# Mutating a nanobody against a streptococcal DUF6881 protein

The target, a DUF6881 domain-containing protein from Streptococcus (possibly one domain of it): MKYYRTYWLQDKPDFPTWIFSEVGIDRLDTRRLEIFNNGSAKYFDSRTPFEIGVSQYPENLDELNDGGELFIKEITLEEFEEALSHYDLNSILS

The starting nanobody: QWQLVESGGGLVQAGGSLRLSCTASGFTVSKHVNAWYRQTAGNEREWVAFIDEFGSPFYAKSVKGRFTISRDNAKNTVYLQMNSLKPEDTAVYYCATLVNLGASGKLETYWGQGTPVTVSS

Here is the predicted structure of the unmutated complex.
């Protein structure tokens, strides 16, 4: 499993500003937390009938991070779980 | 009133170093995303460096390995250490703070007034 924290520099209210992702060996998300500019959040896991385009995590992040719009950092399991710990995940399950 | 004040710009020879400072008043820099941009005459403002509220730095390809963004929370100041300067780094440098506006969901950017940097060959 790999874990990522993404800041998305944009001002559209329907899109998240922060994304925390747990990604499997196949580069598909298994858990995801999305946080929006207004402070609201959405949570996604195996209970959610969703298409996460998880193949959008390239092996080399530099091209995305060099563009000044997406800022993706690989994080630890502990950092990922810390982000989730601030929410009642069942109440924000999408 | 939220303000950002840049300092540390000037004239330097190619290969030299400068450190830019951006001191905030009215808010705490570590609670927000901070960035440096630069602008040359007739061109759009170009992103240079970004530091998130977790302290993770990011750099544009043209400056990676030469510039370092950092912050001193006790002084409420964001820095840009510029090493191995090139003539193409000549620009007005602006610091910026990116702020999420609560229920509106709109991102707001606060800009400093800019500090000019000239790198001579």
């Amino acid at each position: 499993m790999k874990y990522y924290r993404t800041y998305w520099l944009q001002d559209k209210p329907d899109f998240p500003t922060w994304i925390f992702s747990e990604v499997g060996i196949d580069r598909l998300d298994t858990r995801r937390l999305e946080i929006f500019n207004n402070g609201s959040a959405k949570y996604f896991d195996s209970r959610t009938p969703f298409e996460i385009g998880v193949s959008q995590y390239p092996e080399n992040l530099d091209e995305l991070n060099d563009g000044g719009e997406l800022f993706i950092k690989e994080i630890t399991l502990e950092e990922f779980e810390e982000a989730l710990s601030h929410y009642d995940l069942n109440s924000i399950l999408s | 009133q939220w303000q950002l004040v840049e300092s540390g710009g000037g004239l330097v020879q190619a290969g030299g170093s400068l450190r830019l400072s951006c001191t905030a008043s009215g808010f705490t820099v570590s609670k927000h995303v901070n960035a440096w941009y630069r602008q040359t005459a007739g061109n759009e403002r170009e992103w240079v460096a970004f530091i998130d509220e977790f302290g993770s730095p990011f750099y544009a390809k043209s400056v990676k390995g030469r510039f370092t963004i950092s912050r001193d929370n006790a002084k409420n100041t964001v820095y840009l250490q510029m090493n191995s300067l090139k003539p193409e780094d000549t620009a007005v440098y602006y610091c910026a703070t990116l702020v999420n506006l609560g229920a509106s969901g709109k991102l707001e950017t606060y800009w400093g007034q800019g500090t000019p940097v000239t790198v001579s060959s």

The site spanned target strands carrying Arg5, Tyr7, Trp18 and Phe71, a helix with Asn65 and Asp66, and loops with Leu9, Asp11 and Asn37. Numbering is sequential along each chain, without an antibody scheme. All structures and binding effects were computed by a predictive model, not measured.

## Trial 1: V33A + D52F + Y59R

In the binder, CDR1 Val33 touched target Tyr7, while CDR2 Asp52 formed a salt bridge with Arg5 and touched Trp18. CDR2 Tyr59 grazed target Asn65 and Asp66. The prediction was strongly affinity-reducing. No reliable pose emerged, possibly because phenylalanine could not pair with Arg5 as aspartate had.

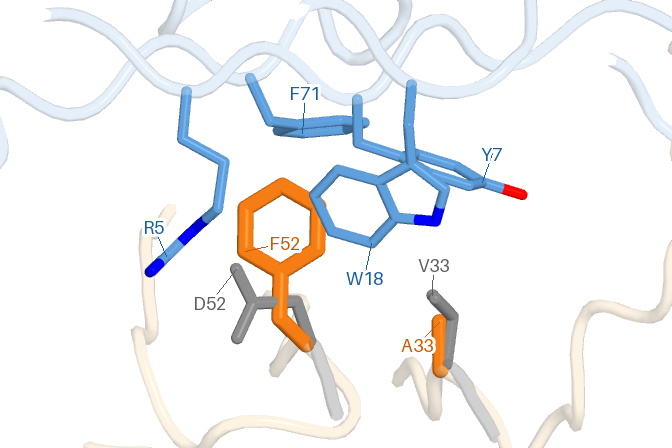
D52F and V33A overlaid on the earlier pose, with old side chains gray, new ones orange, and target Arg5, Tyr7 and Trp18 blue. Throughout, dashed lines are the polar contacts of just the one model drawn; the text follows the consensus of the predictions, so the two can differ.

## Trial 2: V33Y + N100Q + G105H

Binder Val33 lay against target Tyr7. In CDR3, Asn100 touched target Asn37 and Gly105 bonded to it through its backbone. Predicted affinity was far lower than for the running best. Placement was uncertain; the larger side chains may have crowded the site.

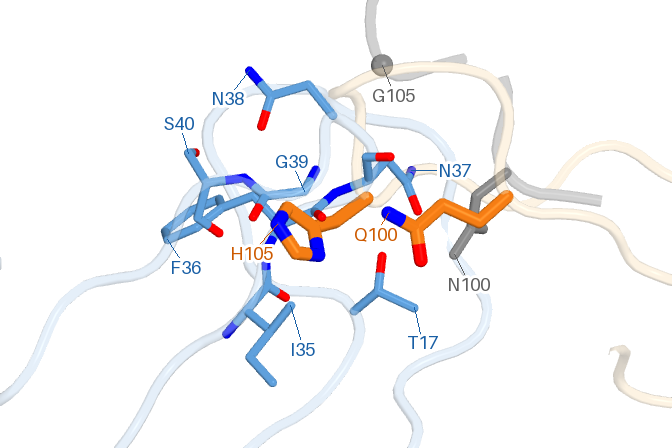
G105H and N100Q overlaid on the earlier pose, near target Asn37 and Asn38.

## Trial 3: F50I + D52K + A103W

CDR2 Phe50 contacted target Tyr7 and Phe71, Asp52 paired with target Arg5, and CDR3 Ala103 brushed target Asn38. The model said these mutations greatly weakened the interface. It found no dependable pose, with repulsion between the lysine and Arg5 one plausible cause.

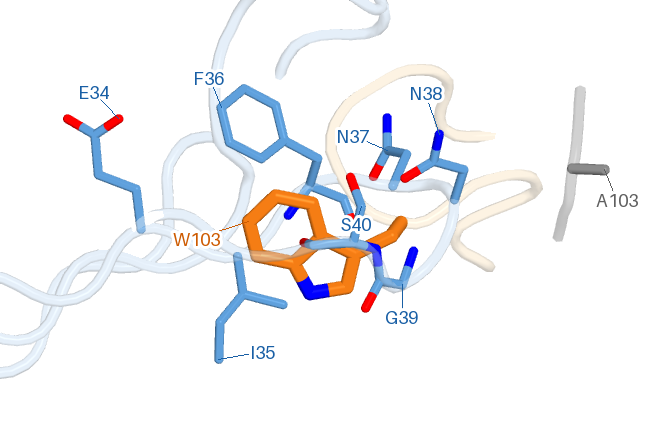
A103W overlaid on the earlier pose, beside target Asn37, Asn38 and Gly39.

## Trial 4: E53L + S56N

In CDR2, Glu53 rested on target Trp18 and Ser56 hydrogen-bonded to target Arg5. The pair seemed to diminish predicted affinity sharply. Without a trustworthy pose, contacts could not explain why.

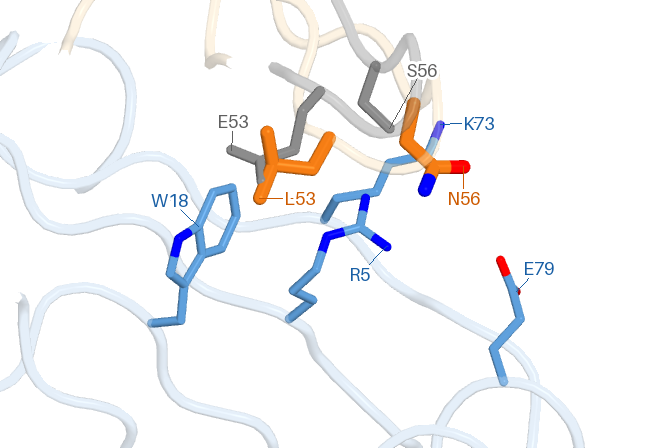
S56N and E53L with target Arg5, Trp18 and Lys73.

## Trial 5: V33W + L107Y

Binder Val33 met target Tyr7, and CDR3 Leu107 met target Asp11. With these mutations, much of the modelled affinity was lost. The binding position became unclear, perhaps because the rings needed too much room.

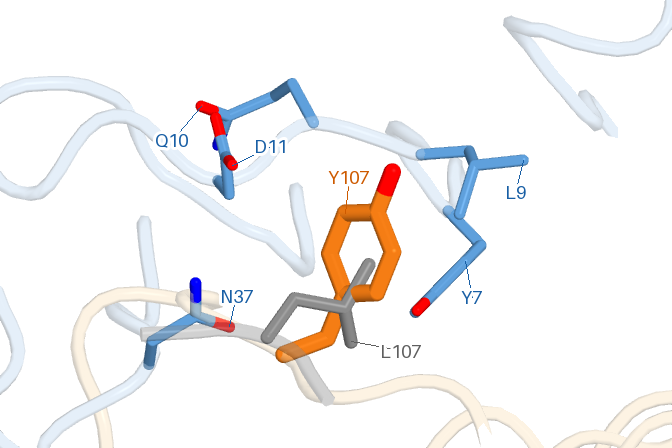
L107Y overlaid on the earlier pose, near target Leu9 and Asp11.

## Trial 6: F50H + F54Q + F58Y

These CDR2 rings covered the target's strands: Phe50 on Tyr7 and Phe71, Phe54 on Arg5 and Trp18, and Phe58 on Phe71, Ile72 and helical Asn65. The prediction was severely affinity-reducing. No convincing complex formed, suggesting that this patch disfavored the added polarity.

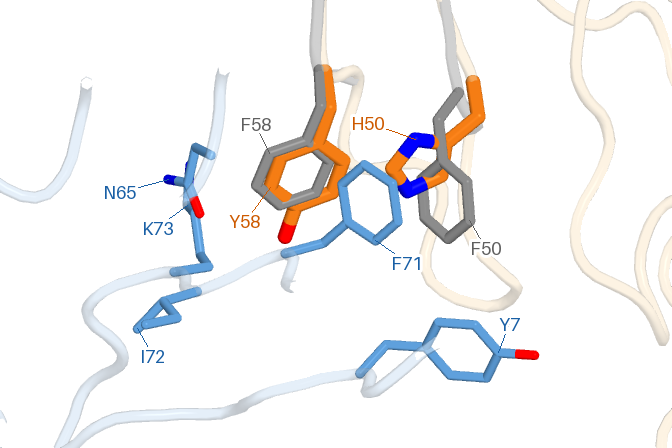
F58Y and F50H with target Tyr7, Asn65, Phe71 and Ile72.

## Trial 7: F50L

The running best was still the starting design, whose Phe50 touched target Tyr7 and Phe71. Predicted affinity was higher with leucine, and F50L was carried forward.

Leu50 kept both partners. Binder Phe58 also reached target Lys73, and framework Lys61 gained a salt bridge to target Glu63. The smaller hydrophobic side chain may have let neighboring residues settle closer.

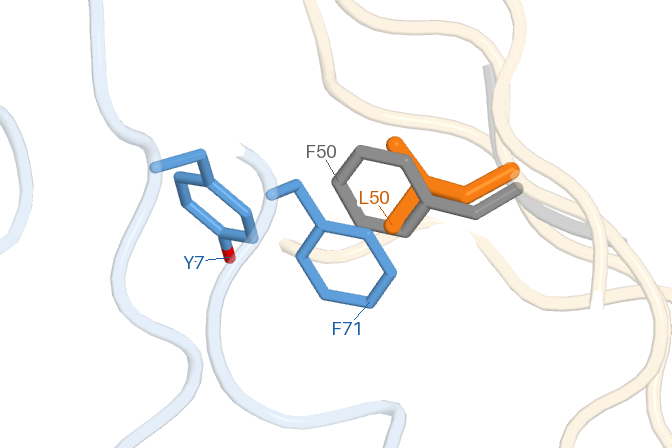
F50L with target Tyr7 and Phe71.

## Trial 8: L50F + L98M + G102Y

Binder Leu50 contacted target Tyr7 and Phe71. In CDR3, Leu98 touched target Tyr7 and Leu9, while Gly102 skimmed Asn37 and Asn38. The model said the combination weakened the interface.

Phe50 kept the same partners, Met98 retained only Leu9, and Tyr102 lay across target Asn37 to Gly39. Binder Lys61 lost its salt bridge, which may have contributed.

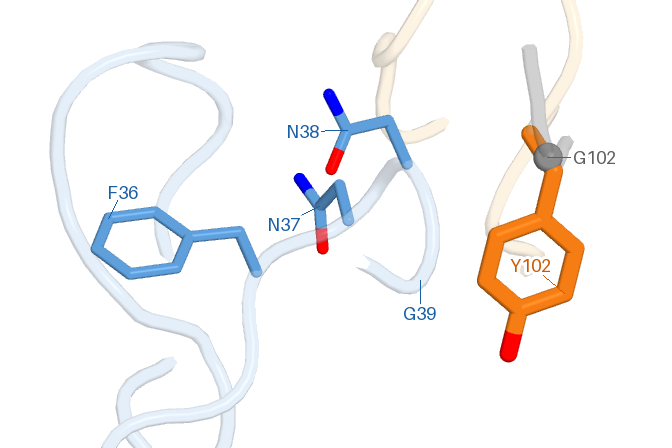
G102Y with target Asn37, Asn38 and Gly39.

## Trial 9: N100H + K106R

In CDR3, Asn100 touched target Asn37 and hydrogen-bonded to its backbone, while Lys106 had no lasting contact. The pair seemed to enhance predicted affinity and joined the running best.

His100 hydrogen-bonded to target Tyr7 and Asn37 and pressed against both and Thr17. Arg106 only brushed target Asp11 and Asn37, and binder Leu107 gained target Leu9. Histidine's polar ring plausibly suited this partly aromatic, partly polar spot, although neither mutation was tested alone.

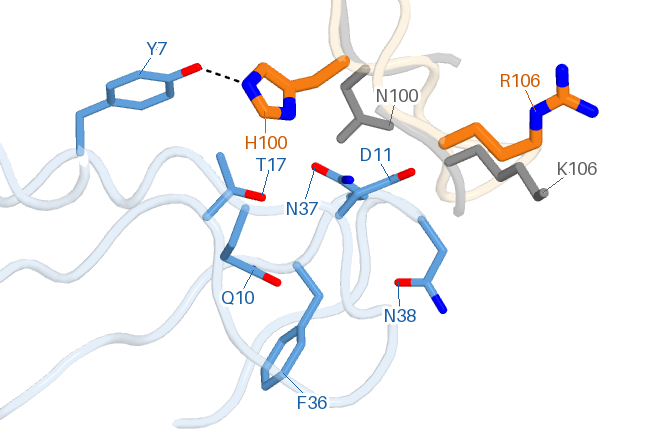
N100H and K106R with target Tyr7, Asp11, Thr17 and Asn37.

## Trial 10: L50F

This reversion replaced binder Leu50, which sat against target Tyr7 and Phe71. As a result, considerable predicted affinity was lost.

Phe50 touched the same residues, but binder Phe58 left target Lys73, and Lys61 lost its bonds to target Glu63 and Asp66. A new salt bridge from framework Lys64 to Asp66 apparently did not compensate. The cost seemed to arise away from the mutation itself.

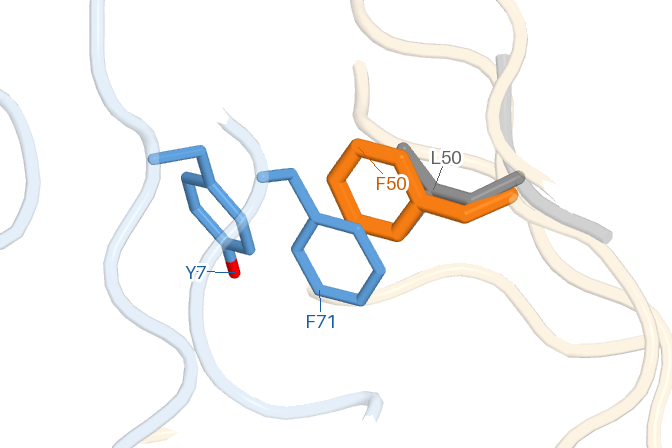
L50F with target Tyr7 and Phe71.

## Trial 11: G102Y

Binder Gly102 now shared a backbone-to-backbone hydrogen bond with target Asn38. The mutation was predicted to be affinity-reducing. Tyr102 covered target Asn37, Asn38 and Gly39 but lacked that bond, which glycine's flexibility may have permitted.

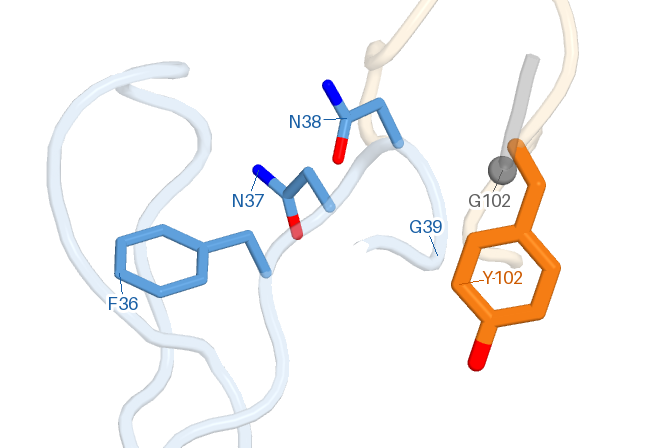
G102Y beside target Phe36 to Gly39.

## Trial 12: D52Y

Binder Asp52 paired with target Arg5 and touched Trp18. Computed affinity was far lower than for the running best. The nanobody adopted a different pose, with Tyr52 against target Trp8, Ile19 and Leu70. This suggested that the salt bridge helped set the original orientation.

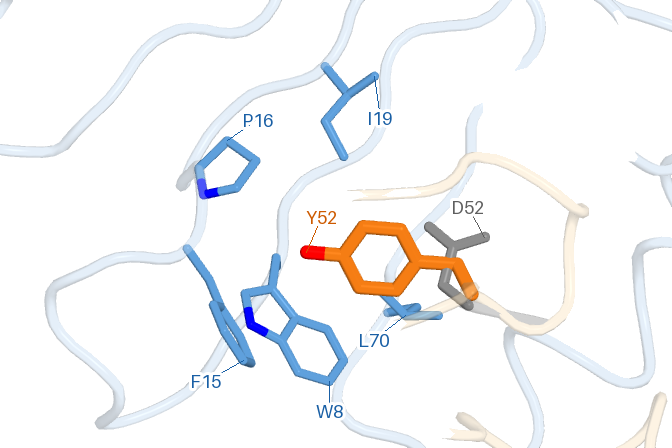
D52Y with the old binder overlaid on the new pose, near target Trp8, Ile19 and Leu70.

## Trial 13: D52W + S56D + F58L

Binder Asp52 and Ser56 both bonded to target Arg5, while Phe58 spanned target Asn65 and Phe71 to Lys73. The model said the interface weakened greatly. No credible pose remained, possibly because both of Arg5's polar partners were replaced.

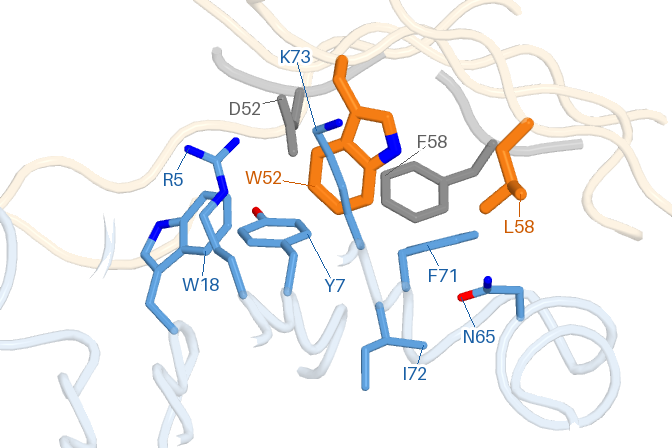
D52W and F58L with target Arg5, Trp18, Asn65 and Phe71.

## Trial 14: E53Y + F58W + L101V

Binder Glu53 touched target Trp18, Phe58 covered the patch around target Phe71, and CDR3 Leu101 grazed target Asn37. The mutations seemed to diminish predicted affinity.

Each replacement kept its partners. Binder Ser56 traded packing for a hydrogen bond to target Lys73, and Lys64 paired with target Asp66, but Lys61 lost its bonds to the helix. The extra bulk may have shifted the fit.

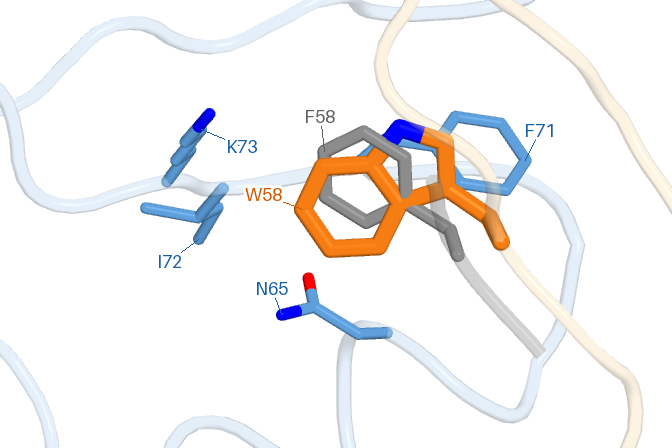
F58W with target Asn65, Phe71, Ile72 and Lys73.

## Trial 15: V33N + L50F + L98M

Binder Val33 touched target Tyr7, Leu50 touched Tyr7 and Phe71, and Leu98 touched Leu9. With this combination, predicted affinity was gained, and it became the running best.

Those contacts persisted, and Asn33 added target Trp18. This time Phe50 returned without costing binder Lys61 its bonds, so its effect apparently depended on its neighbors. Asn33 may have helped, but no mutation's share was isolated.

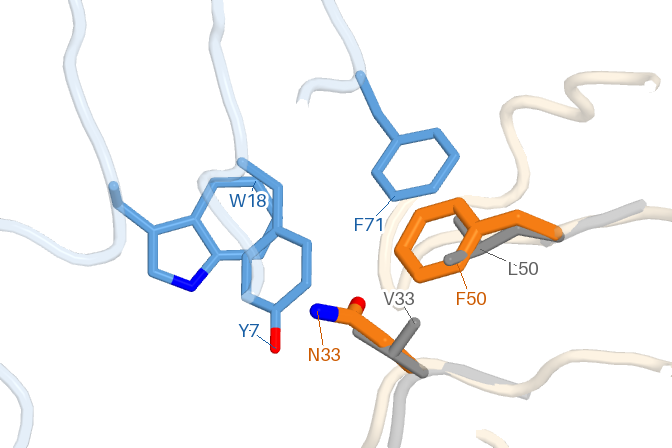
L50F and V33N with target Tyr7, Trp18 and Phe71.

## Trial 16: F50Y + L107I

Binder Phe50 met target Tyr7 and Phe71, while Leu107 touched target Leu9 and Asp11. The prediction was strongly affinity-reducing.

Ile107 kept Leu9 and a backbone bond to Asp11 but stopped packing against the latter. Binder Asn33 lost target Trp18, and Lys61 lost its backbone bond to target Asp66, which paired with Lys64 instead. Either the hydroxyl or the altered branching could have disturbed the fit.

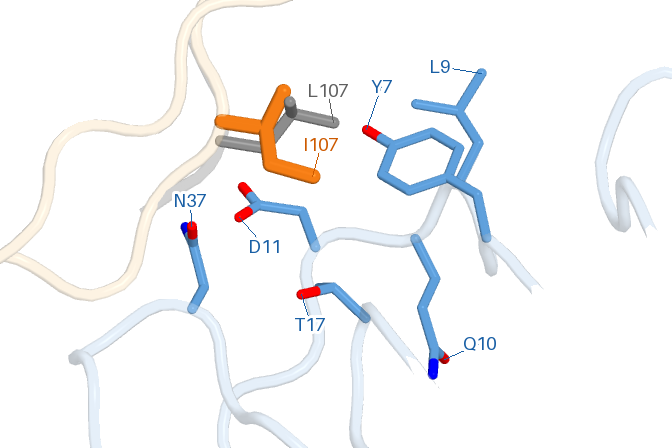
L107I with target Leu9, Gln10 and Asp11.

## Trial 17: F50Y + S56E

Binder Phe50 lay on target Tyr7 and Phe71; Ser56 bonded to target Arg5 and touched Lys73. Predicted affinity was far lower than for the running best.

Glu56 formed a salt bridge with Lys73 but gave up Arg5. Binder Trp47 gained target Gly67, and Asn33, Lys61 and Lys64 changed as in trial 16, hinting that the shared Tyr50 fitted poorly.

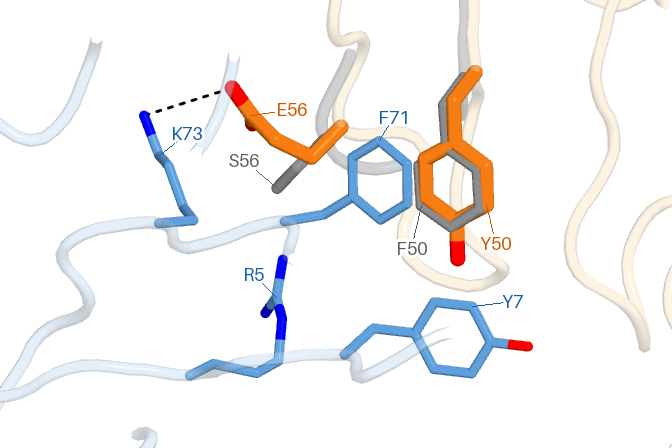
F50Y and S56E with target Arg5, Tyr7, Phe71 and Lys73.

## Trial 18: F58Y

Binder Phe58 contacted target Asn65, Phe71 and Ile72. The model said tyrosine weakened the interface. Tyr58 exchanged Asn65 for target Lys73, framework Trp47 picked up Asn65, and binder Asn33 lost target Trp18. Accommodating the hydroxyl may have nudged the binder aside.

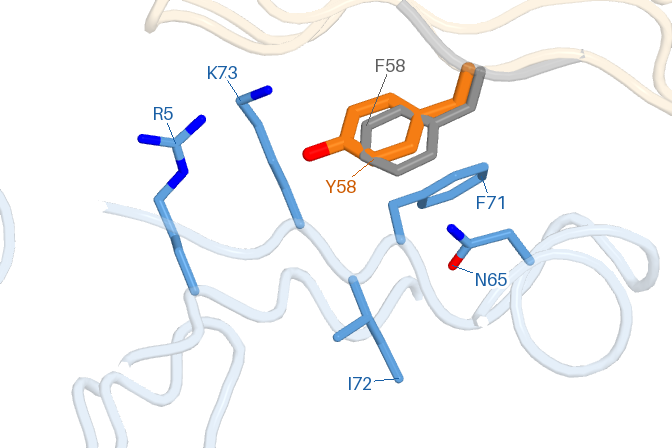
F58Y with target Asn65, Phe71, Ile72 and Lys73.

## The final design

The overall best came from trial 15 and carried V33N + L98M + N100H + K106R, with position 50 back to phenylalanine. Its interface was confidently modelled and predicted to be far better than the starting one.

Final sequence: QWQLVESGGGLVQAGGSLRLSCTASGFTVSKHNNAWYRQTAGNEREWVAFIDEFGSPFYAKSVKGRFTISRDNAKNTVYLQMNSLKPEDTAVYYCATMVHLGASGRLETYWGQGTPVTVSS

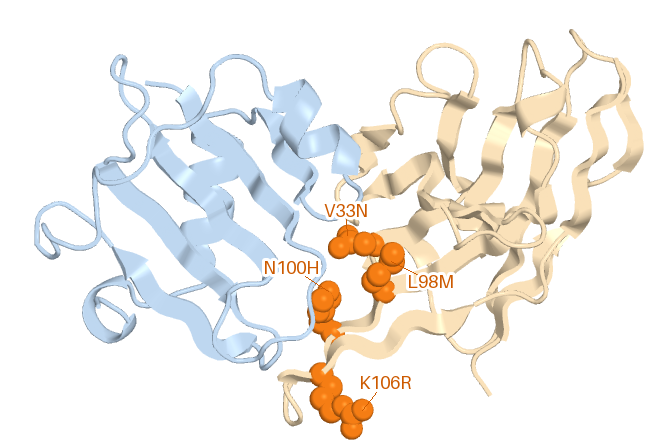
The final complex, with the target pale blue, the binder pale orange and the mutated side chains as orange spheres.

## What this target wants

The predictions favored a binder with Asp52 and a small Ser56 bonding to target Arg5, and Phe54 covering Arg5 and Trp18. Around target Phe71, they favored hydrophobic packing from Trp47, Phe58 and either leucine or phenylalanine at position 50, the latter preferred only in combination with Asn33 and Met98.

In CDR3, the favored arrangement had His100 bridging target Tyr7 and Asn37, glycines at 102 and 105 beside the Asn37 loop, and Met98 and Leu107 on target Leu9. Framework Lys61 and Lys64 supplied positive charge to the target's acidic helix.

The predictions disfavored every variant that replaced binder Asp52 or Phe58, put tyrosine at 50 or 102, or put a large ring at 33, although many of these mutations were tested only in combination. New contacts often failed to make up for lost hydrogen bonds and salt bridges.